The target is the SUKH-4 immunity protein of a toxin-antitoxin system from Frondihabitans.
Target sequence: MTSDPRFGIELYDAPAGPQRIGDATGTLVGHVWSLDAERLAVRDDGRVVLVDPGGRNPLELNRDLPALREFLAAFGRYYAGDRPAAPAPMTKAEARERLAALQRGDAAPAVPAPTPVPRETRLAALRAELAAADEKALAAGSWWSRVLDEVAARR
Starting binder, a 73-residue minibinder: MSEEVLEEFLEEFMKFLRKKYEEIKKKYSKDSPSFIRFRFRIFIERALRRFISPDFLAFLKSNKKYRKFLKKV

Modelled complex:
């Protein structure tokens, strides 16, 4: 089973039986967060869709399962370079101040780059890798385009 | 930090996260449930990374209440 905790995606090692997709039937291949929330299914044409357990509201994710796996791998490479340096210990007062700032909605403090490759360069590589794997999956308003917008947002 | 302080922070933090989750559900009510949960999880990741002390982070990772909370959302 392939698991990505950032997206809640769990892909099964083998197909898990039939799954309704609207008025048709596809193959259950995974879920997002839980089987009772949303499911990943493959249509007859190979496209990967996100659907509720009853098969309603299908939402196309990727042209096929390999493209979805390429997306997860590309995000994995991006996040490997986005890891912060080990944090320095804080005093009690600093910790309380940081929690209070979070509660107030204050802007995040500046964070030093954790790797030699700048974030903007890694983000550009991510965008290129995703587009090469499945450009249509990034169409405006798509699930992945909204995910990518959130990933690209300032820290 | 003492365990008493860490438990106080935990209660404040979890209360804040529950409120934030409701706000995100409202703001993104037209989006798929999986996107709403993703949006909340990335908020948590950013908060832990930028605002939370190393002592508190280590405490959270082993805390049963917090782990249960994450499974629910």
């Amino acid at each position: 089973m392939t698991s990505d905790p950032r997206f809640g995606i769990e892909l099964y090692d083998a197909p898990a039986g039939p799954q309704r997709i609207g008025d048709a039937t596809g193959t259950l291949v995974g879920h997002v967060w839980s089987l009772d929330a949303e499911r990943l299914a493959v249509r007859d044409d190979g496209r990967v869709v996100l659907v509720d357990p009853g098969g309603r509201n299908p939402l196309e994710l990727n042209r096929d399962l390999p493209a979805l796996r390429e997306f997860l791998a590309a995000f994995g490479r991006y996040y490997a370079g986005d890891r912060p340096a080990a944090p320095a210990p804080m005093t009690k007062a600093e910790a309380r101040e940081r929690l209070a700032a979070l509660q107030r909605g204050d802007a995040a403090p500046a964070v030093p780059a954790p790797t030699p490759v700048p974030r903007e360069t890694r983000l550009a590589a991510l965008r290129a890798e995703l587009a090469a794997a499945d450009e249509k999956a990034l169409a405006a308003g798509s699930w992945w385009s909204r995910v990518l917008d959130e990933v690209a947002a300032r820290r | 930090m003492s365990e008493e302080v860490l438990e106080e922070f935990l209660e404040e933090f979890m209360k804040f996260l529950r409120k934030k989750y409701e706000e995100i559900k409202k703001k993104y009510s037209k989006d798929s449930p999986s996107f709403i949960r993703f949006r909340f999880r990335i908020f948590i990741e950013r908060a832990l990374r930028r605002f939370i002390s190393p002592d508190f982070l280590a405490f959270l990772k082993s805390n049963k209440k917090y782990r249960k909370f994450l499974k629910k959302v």
Every structure and every change in binding described here is a computational model's prediction; none of it has been observed in an experiment.

Problem: In the computational model, does swapping serine 53 to isoleucine, in a loop of the starting binder, tighten or loosen the complex with the target?

Solution: It loosens the predicted complex. The model finds no trustworthy placement for the binder before or after the swap, so there are no contacts to explain the result. The starting binder remains the working design.

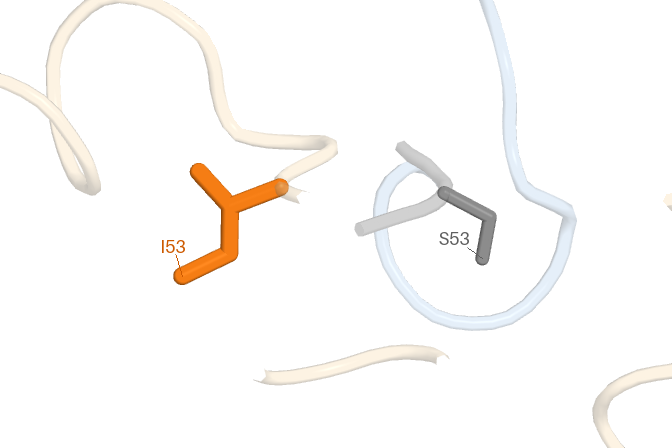
Serine 53 to isoleucine, with the old side chain gray, the new one orange and the target's residues blue; no target residue is close enough to be drawn. The close-ups each come from a single predicted structure, whose polar contacts are dashed; a bond that most other predictions lack is treated as absent in the text.

Problem: Take the working design and make three swaps: aspartate 31 to glutamate and serine 53 to aspartate, both in loops, and alanine 47 to valine in helix 2. Is this variant going to bind the target worse?

Solution: Yes, worse, by prediction. Again neither version is placed reliably, so the contacts explain nothing, and the three swaps cannot be told apart. The working design stays as it was.

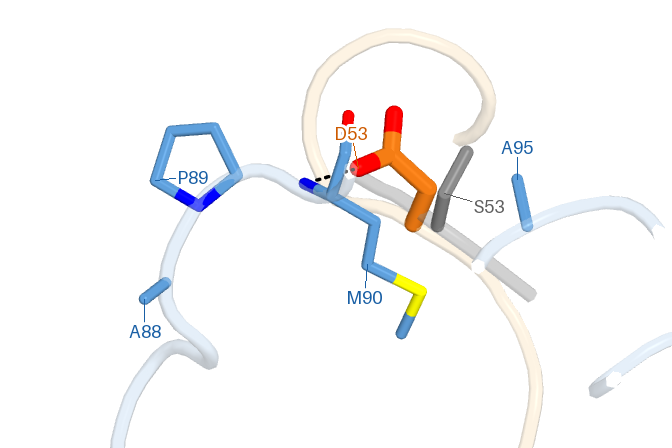
Serine 53 to aspartate, near target residues Ala88, Pro89, Met90 and Ala95.

Problem: Are these three swaps harmful or helpful together: valine 5 to phenylalanine and phenylalanine 9 to leucine in helix 1, and phenylalanine 35 to valine in helix 2?

Solution: Helpful, apparently, and the model now places the binder with confidence. Binder Phe5 lies against the target's Lys92 and Arg96, Leu9 also touches Arg96, and Val35 rests on the target's Trp143 and Arg146. The old side chains had no reliable contacts to compare, so the credit belongs to the set. All three swaps are carried forward.

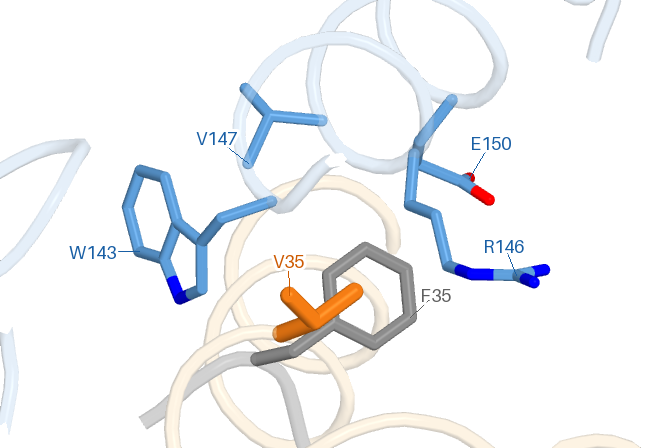
Phenylalanine 35 to valine, near target residues Trp143, Arg146, Val147 and Glu150.

Problem: Sorry for my English, but I want to ask: after swapping serine 34 to aspartate, in helix 2, is the predicted binding to the target going down?

Solution: Yes, it goes down, and by a lot. In the working design, Ser34 touches the target's Val32 and Trp143, its side chain hydrogen-bonds to Glu38 and Trp143, and its backbone also bonds to Glu38. With aspartate, the confident placement is gone. A likely reason is charge: aspartate is negative, and so is Glu38. Serine stays.

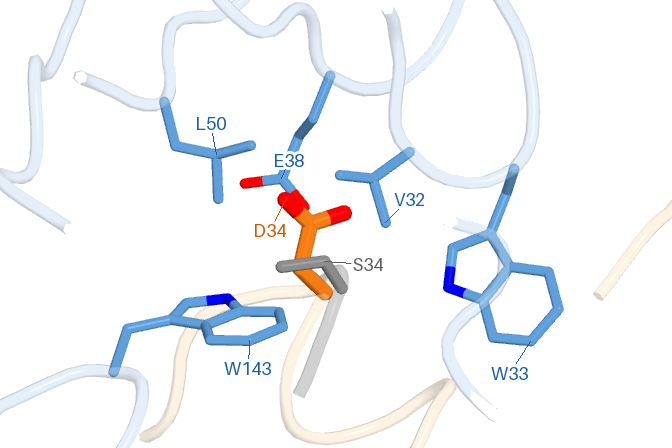
Serine 34 to aspartate, near target residues Val32, Trp33, Glu38, Leu50 and Trp143.

Problem: In the computational model, does swapping phenylalanine 38 to glutamate, in helix 2, tighten or loosen the complex?

Solution: It loosens the predicted complex. Phe38 nestles among the target's Arg6, Phe7, Val147, Glu150 and Val151, and with glutamate the model no longer finds a reliable placement. Probably a charged side chain is a poor replacement for a ring among Phe7 and the two valines. Phenylalanine stays.

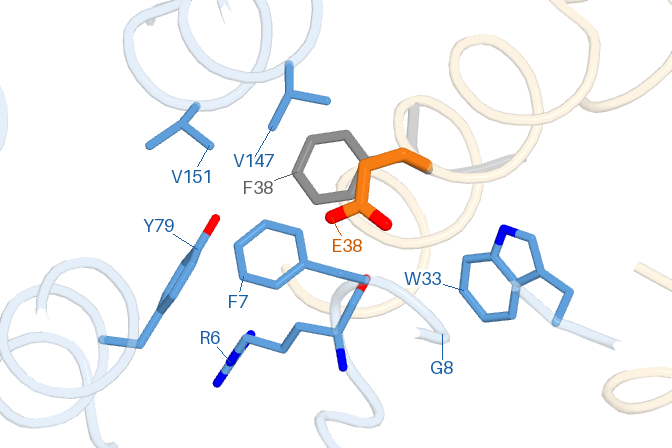
Phenylalanine 38 to glutamate, near target residues Arg6, Phe7, Gly8, Trp33, Tyr79, Val147 and Val151.

Problem: Two swaps in helix 1 come together: phenylalanine 13 to alanine and phenylalanine 16 to leucine. Is this variant going to bind the target worse?

Solution: Yes, worse, by prediction. Phe13 sits on the target's Leu99 and Leu102; Ala13 keeps only a marginal contact with Leu99, perhaps because it is so much smaller. Leu16 still reaches Leu102 and Gln103, as Phe16 did. Elsewhere, binder Phe51 gains Arg98, while Met1 loses Ala95 and Arg46 moves away from Arg155. The pair is not separated, so neither swap can be blamed alone. Both phenylalanines stay.

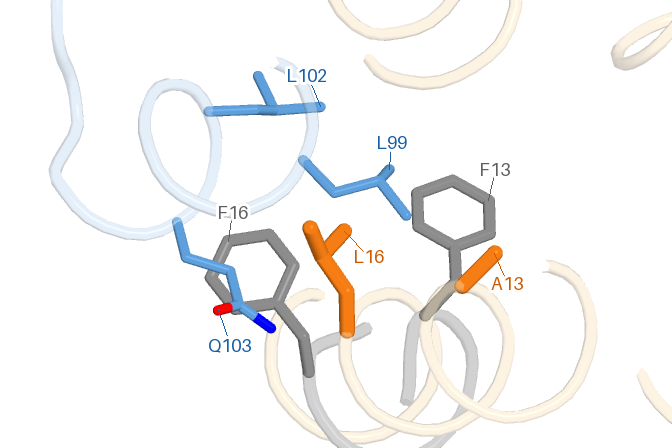
Phenylalanine 13 to alanine and phenylalanine 16 to leucine, near target residues Leu99, Leu102 and Gln103.

Problem: Are phenylalanine 38 to leucine and arginine 50 to lysine, both in helix 2, harmful or helpful?

Solution: Harmful, apparently, and strongly so. Phe38 fills the same patch as before, from Arg6 and Phe7 to Val151. Arg50 touches the target's Ala108 and Val111, and its backbone hydrogen-bonds to Arg98. None of this survives in a confident form. Leucine is greasy but smaller and not aromatic, which may matter at 38, though the lysine could share the blame. The working design is unchanged.

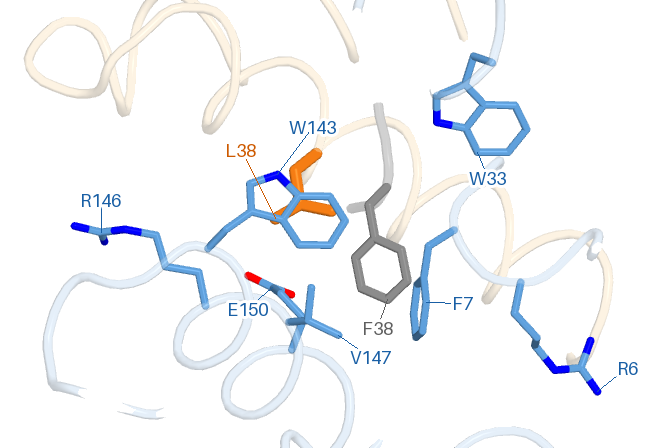
Phenylalanine 38 to leucine, near target residues Arg6, Phe7, Trp33, Trp143, Arg146, Val147 and Glu150.

Problem: Sorry for my English, but I want to ask: after swapping phenylalanine 5 to aspartate in helix 1 and arginine 50 to phenylalanine in helix 2, is the predicted binding going down?

Solution: Yes, it goes down, far down. Phe5 lies on the target's Lys92 and Arg96, where a negative aspartate might look welcome, yet the confident placement disappears. So do Arg50's contacts with Arg98, Ala108 and Val111. The contacts don't show which swap does the damage. Both old residues stay.

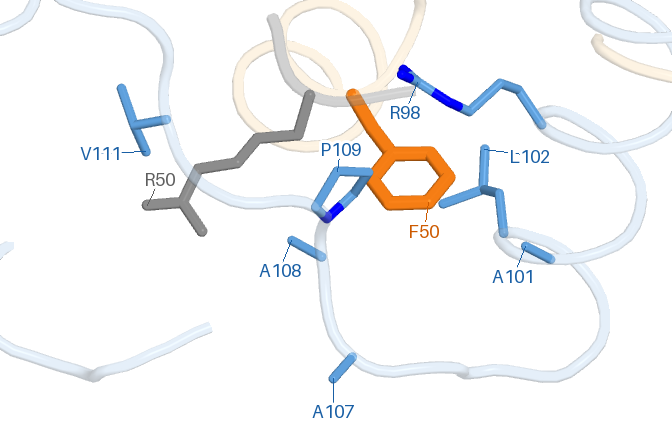
Arginine 50 to phenylalanine, near target residues Arg98, Ala101, Leu102, Ala107, Ala108, Pro109 and Val111.

Problem: In the computational model, does swapping valine 35 to leucine, in helix 2, tighten or loosen the complex?

Solution: Neither; the predicted strength is about the same. Leu35 keeps valine's contacts with the target's Trp143 and Arg146 and adds Val147, as a longer side chain can. Meanwhile, binder Asp31 lets go of Arg146, which may offset the gain. Valine stays in the working design.

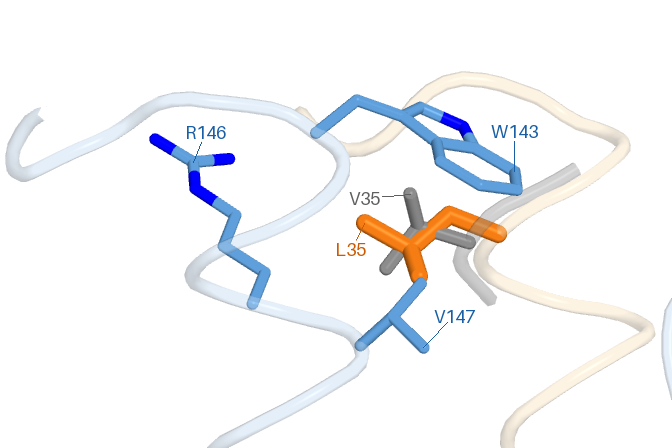
Valine 35 to leucine, near target residues Trp143, Arg146 and Val147.

Problem: Is the variant with phenylalanine 16 swapped to tryptophan, in helix 1, going to bind the target worse?

Solution: No, better, by prediction. Trp16 covers the same two target residues as Phe16, Leu102 and Gln103, perhaps more fully because its ring system is larger. Around it, Arg50 gains Leu102 and Ala107, and Phe51 gains Ala95. In exchange, Phe13 leaves Leu102, and Arg46 gives up a hydrogen bond to the backbone of Val151. Tryptophan 16 joins the working design.

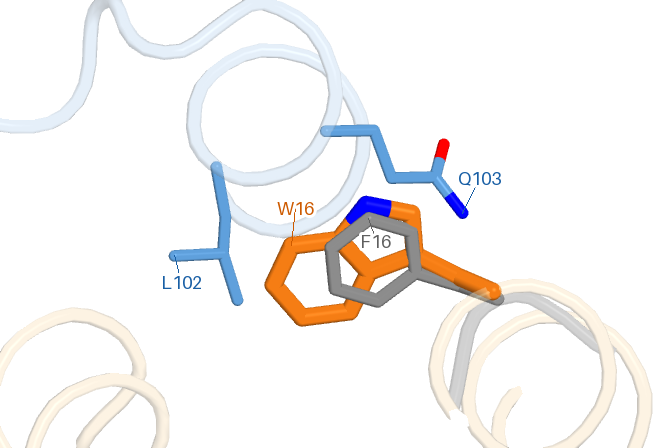
Phenylalanine 16 to tryptophan, near target residues Leu102 and Gln103.

Problem: Is proline 54 to alanine, in helix 3, harmful or helpful?

Solution: Helpful, apparently. Pro54 touches the target's Pro87, Ala88 and Pro89. Ala54 gives up Pro89 but gains a backbone-to-backbone hydrogen bond with Ala88, a plausible reason for the improvement, since proline's backbone is less able to form such bonds. Nearby, Ile52 picks up Ala110, while Phe13 loses Leu99. Alanine 54 is carried forward.

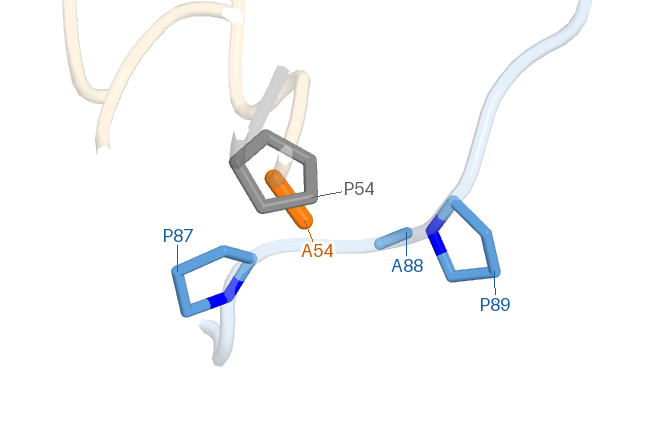
Proline 54 to alanine, near target residues Pro87, Ala88 and Pro89.

Problem: Sorry for my English, but I want to ask: serine 53 to isoleucine returns, now in a working design with a confident placement. Is the predicted binding going down?

Solution: Yes, it goes down. Ser53 touches the target's Met90; Ile53 touches Met90 and Ala95. Glu12 also gains Leu99, and Tyr28 a hydrogen bond to Arg155. On the other side, Phe51 loses Ala95, and Lys27 ends up near the like-charged Arg155. On balance, the contacts don't explain the drop. Serine stays.

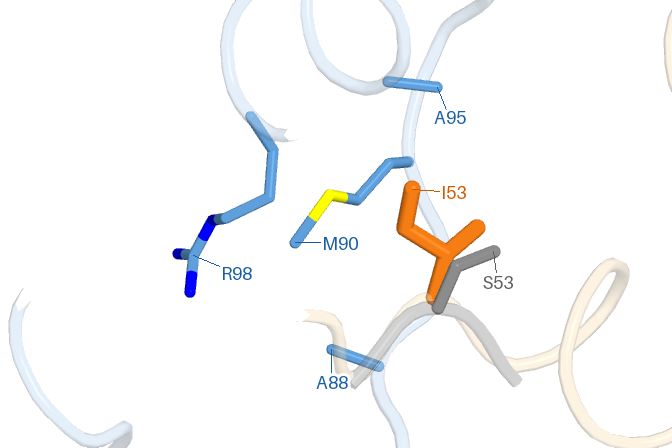
Serine 53 to isoleucine, near target residues Ala88, Met90, Ala95 and Arg98.

Problem: In the computational model, do arginine 37 to lysine, in helix 2, and isoleucine 52 to glycine, in the loop after it, tighten or loosen the complex?

Solution: They tighten the predicted complex. Lys37 stays on the target's Trp33, just as Arg37 did. Gly52 keeps the backbone-to-backbone hydrogen bond with Ala88 but drops Ile52's contact with Ala110. Met1 also loses Met90, and Arg50 loses Ala107. The listed contacts only shrink, so they don't explain the gain, and the two swaps share the credit. Both enter the working design.

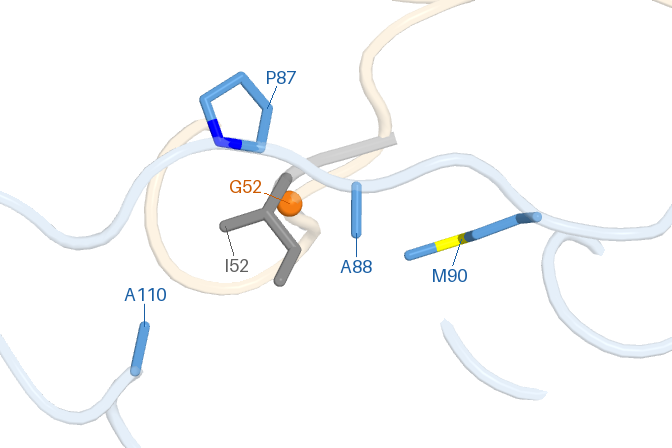
Isoleucine 52 to glycine, near target residues Pro87, Ala88, Met90 and Ala110.

Problem: Three swaps come together: serine 32 to proline in a loop, and arginine 46 to aspartate and arginine 50 to phenylalanine in helix 2. Is this variant going to bind the target worse?

Solution: Yes, worse, by prediction. Ser32 hydrogen-bonds to the target's Trp143; Pro32 only rests against it. Arg46 has a salt bridge with Glu150 and hydrogen bonds to the backbone of Glu150 and Ala153, though it also sits by the like-charged Arg155; Asp46 just grazes Arg154. Phe50 keeps the backbone bond to Arg98 and the contacts with Leu102 and Pro109, and adds Ala107, but loses arginine's bond to the backbone of Arg155. Lost polar contacts may explain the drop, but no single swap can be named. The working design stays.

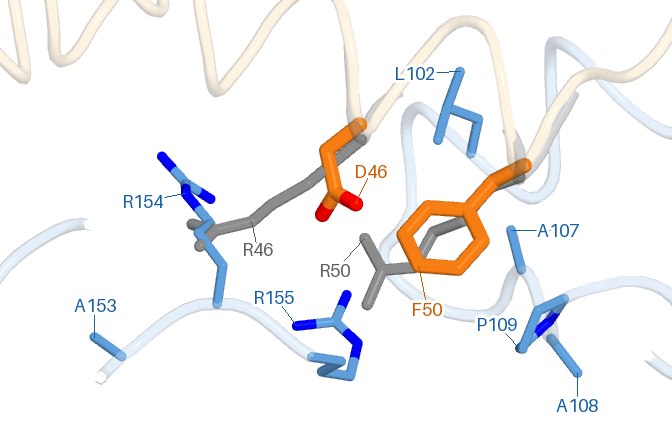
Arginine 46 to aspartate and arginine 50 to phenylalanine, near target residues Leu102, Ala107, Ala108, Pro109, Ala153, Arg154 and Arg155.

Problem: Are isoleucine 42 to glutamate, arginine 46 to aspartate and phenylalanine 51 to leucine, all in helix 2, harmful or helpful?

Solution: Helpful, apparently. Glu42 still touches the target's Glu150 and adds a hydrogen bond to Tyr79, which a greasy isoleucine side chain cannot make. Asp46 has no steady contact, so Arg46's salt bridge is gone. Leu51 keeps Arg98 and Leu99 but gives up Ala95 and a backbone bond to Arg98. Leu9 gains Leu99, and Arg50 bonds to the backbone of Ala107, while Arg49 loses a salt bridge with Asp82. The new bond at 42 may help, but the credit stays shared. All three swaps are carried forward.

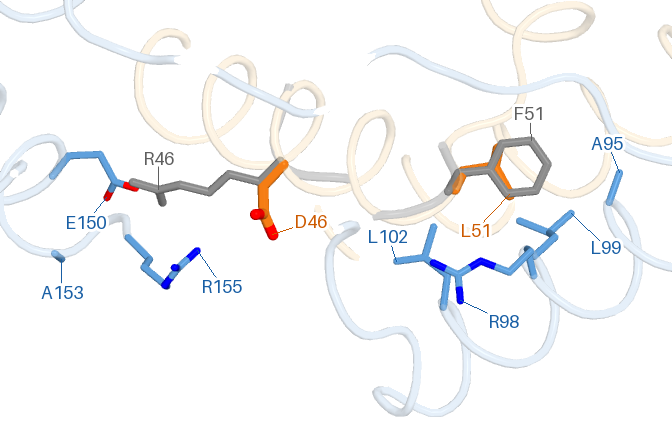
Arginine 46 to aspartate and phenylalanine 51 to leucine, near target residues Ala95, Arg98, Leu99, Leu102, Glu150, Ala153 and Arg155.

Problem: Sorry for my English, but I want to ask: after swapping arginine 39 to aspartate, in helix 2, is the predicted binding going down?

Solution: Yes, it goes down, and steeply. Arg39 lies on the target's Glu150 and forms a salt bridge with it. Aspartate reverses the charge, so attraction probably becomes repulsion, and the confident placement is lost. Arginine stays.

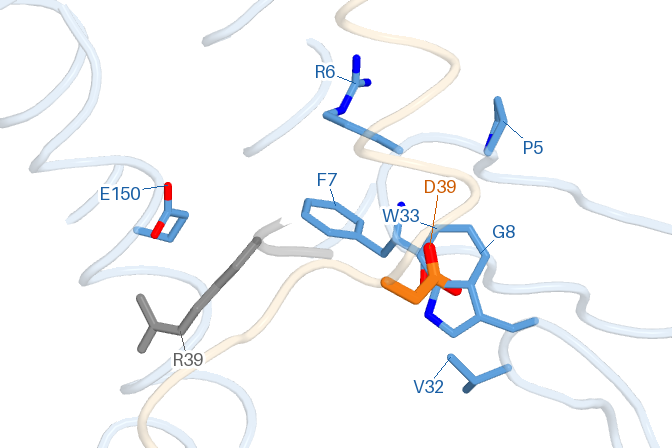
Arginine 39 to aspartate, near target residues Pro5, Arg6, Phe7, Gly8, Val32, Trp33 and Glu150.

Problem: In the computational model, does swapping arginine 39 to lysine tighten or loosen the complex?

Solution: Neither; the predicted strength is about the same. Lys39 keeps both the contact and the salt bridge with the target's Glu150, as its positive charge would suggest, though it now sits near the like-charged Arg146. Met1 gains Lys92, and Arg49 loses Pro84. Arginine stays in the working design.

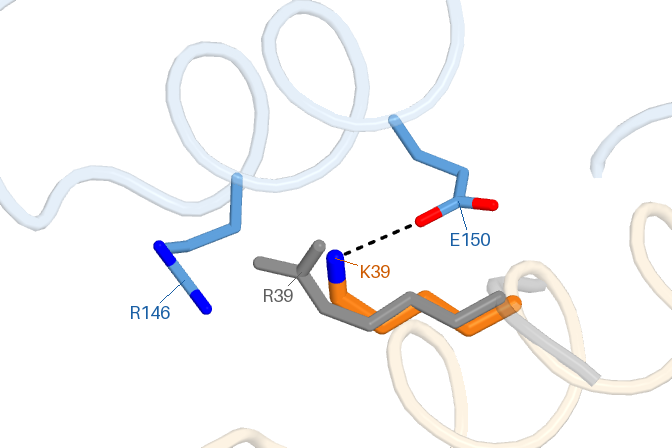
Arginine 39 to lysine, near target residues Arg146 and Glu150.

The best design overall is therefore the one that took in glutamate 42, aspartate 46 and leucine 51. It is predicted to bind far better than the starting binder.
Final binder: MSEEFLEELLEEFMKWLRKKYEEIKKKYSKDSPSVIKFRFREFIEDALRRLGSADFLAFLKSNKKYRKFLKKV

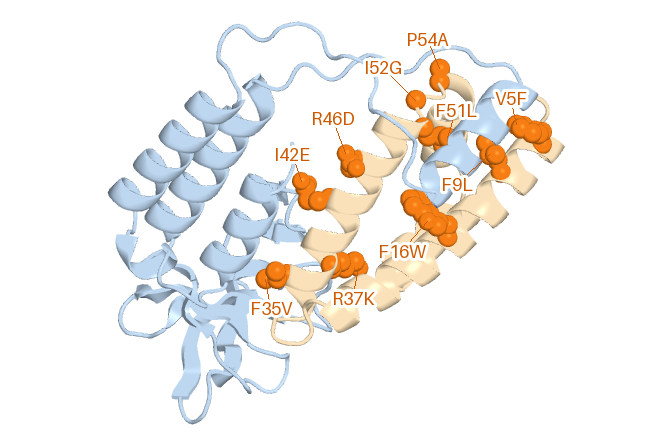
The whole final complex, with the target pale blue, the binder pale orange and the side chains that differ from the start shown as orange spheres.

What does this target want from a binder? The predictions favor a greasy face on helix 1: Phe5 over the target's Lys92, Ala95 and Arg96, Leu9 and Phe13 on Leu99, and a broad aromatic, best as tryptophan, at 16 over Leu102 and Gln103. Glu8 and Glu12 add salt bridges with Arg96.

On helix 2, they favor a large aromatic at 38, set among Arg6, Phe7, Val147 and Val151. Glutamate fails there alone, and leucine fails in company with another swap. Position 34 wants a small, polar, uncharged side chain beside Glu38 and Trp143. Position 39 wants a positive charge facing Glu150; arginine and lysine serve about equally. At 35, valine and leucine are also near equals. Glutamate at 42 can reach Tyr79, though its benefit was never tested alone.

Near the target's Ala88, alanine at 54 is favored over proline, and glycine at 52 is tolerated at least. Serine 53 is best left alone: isoleucine is predicted to be worse there in two different backgrounds. Above all, the predictions advise against placing a negative charge at 34 or 39, close to the target's own acids.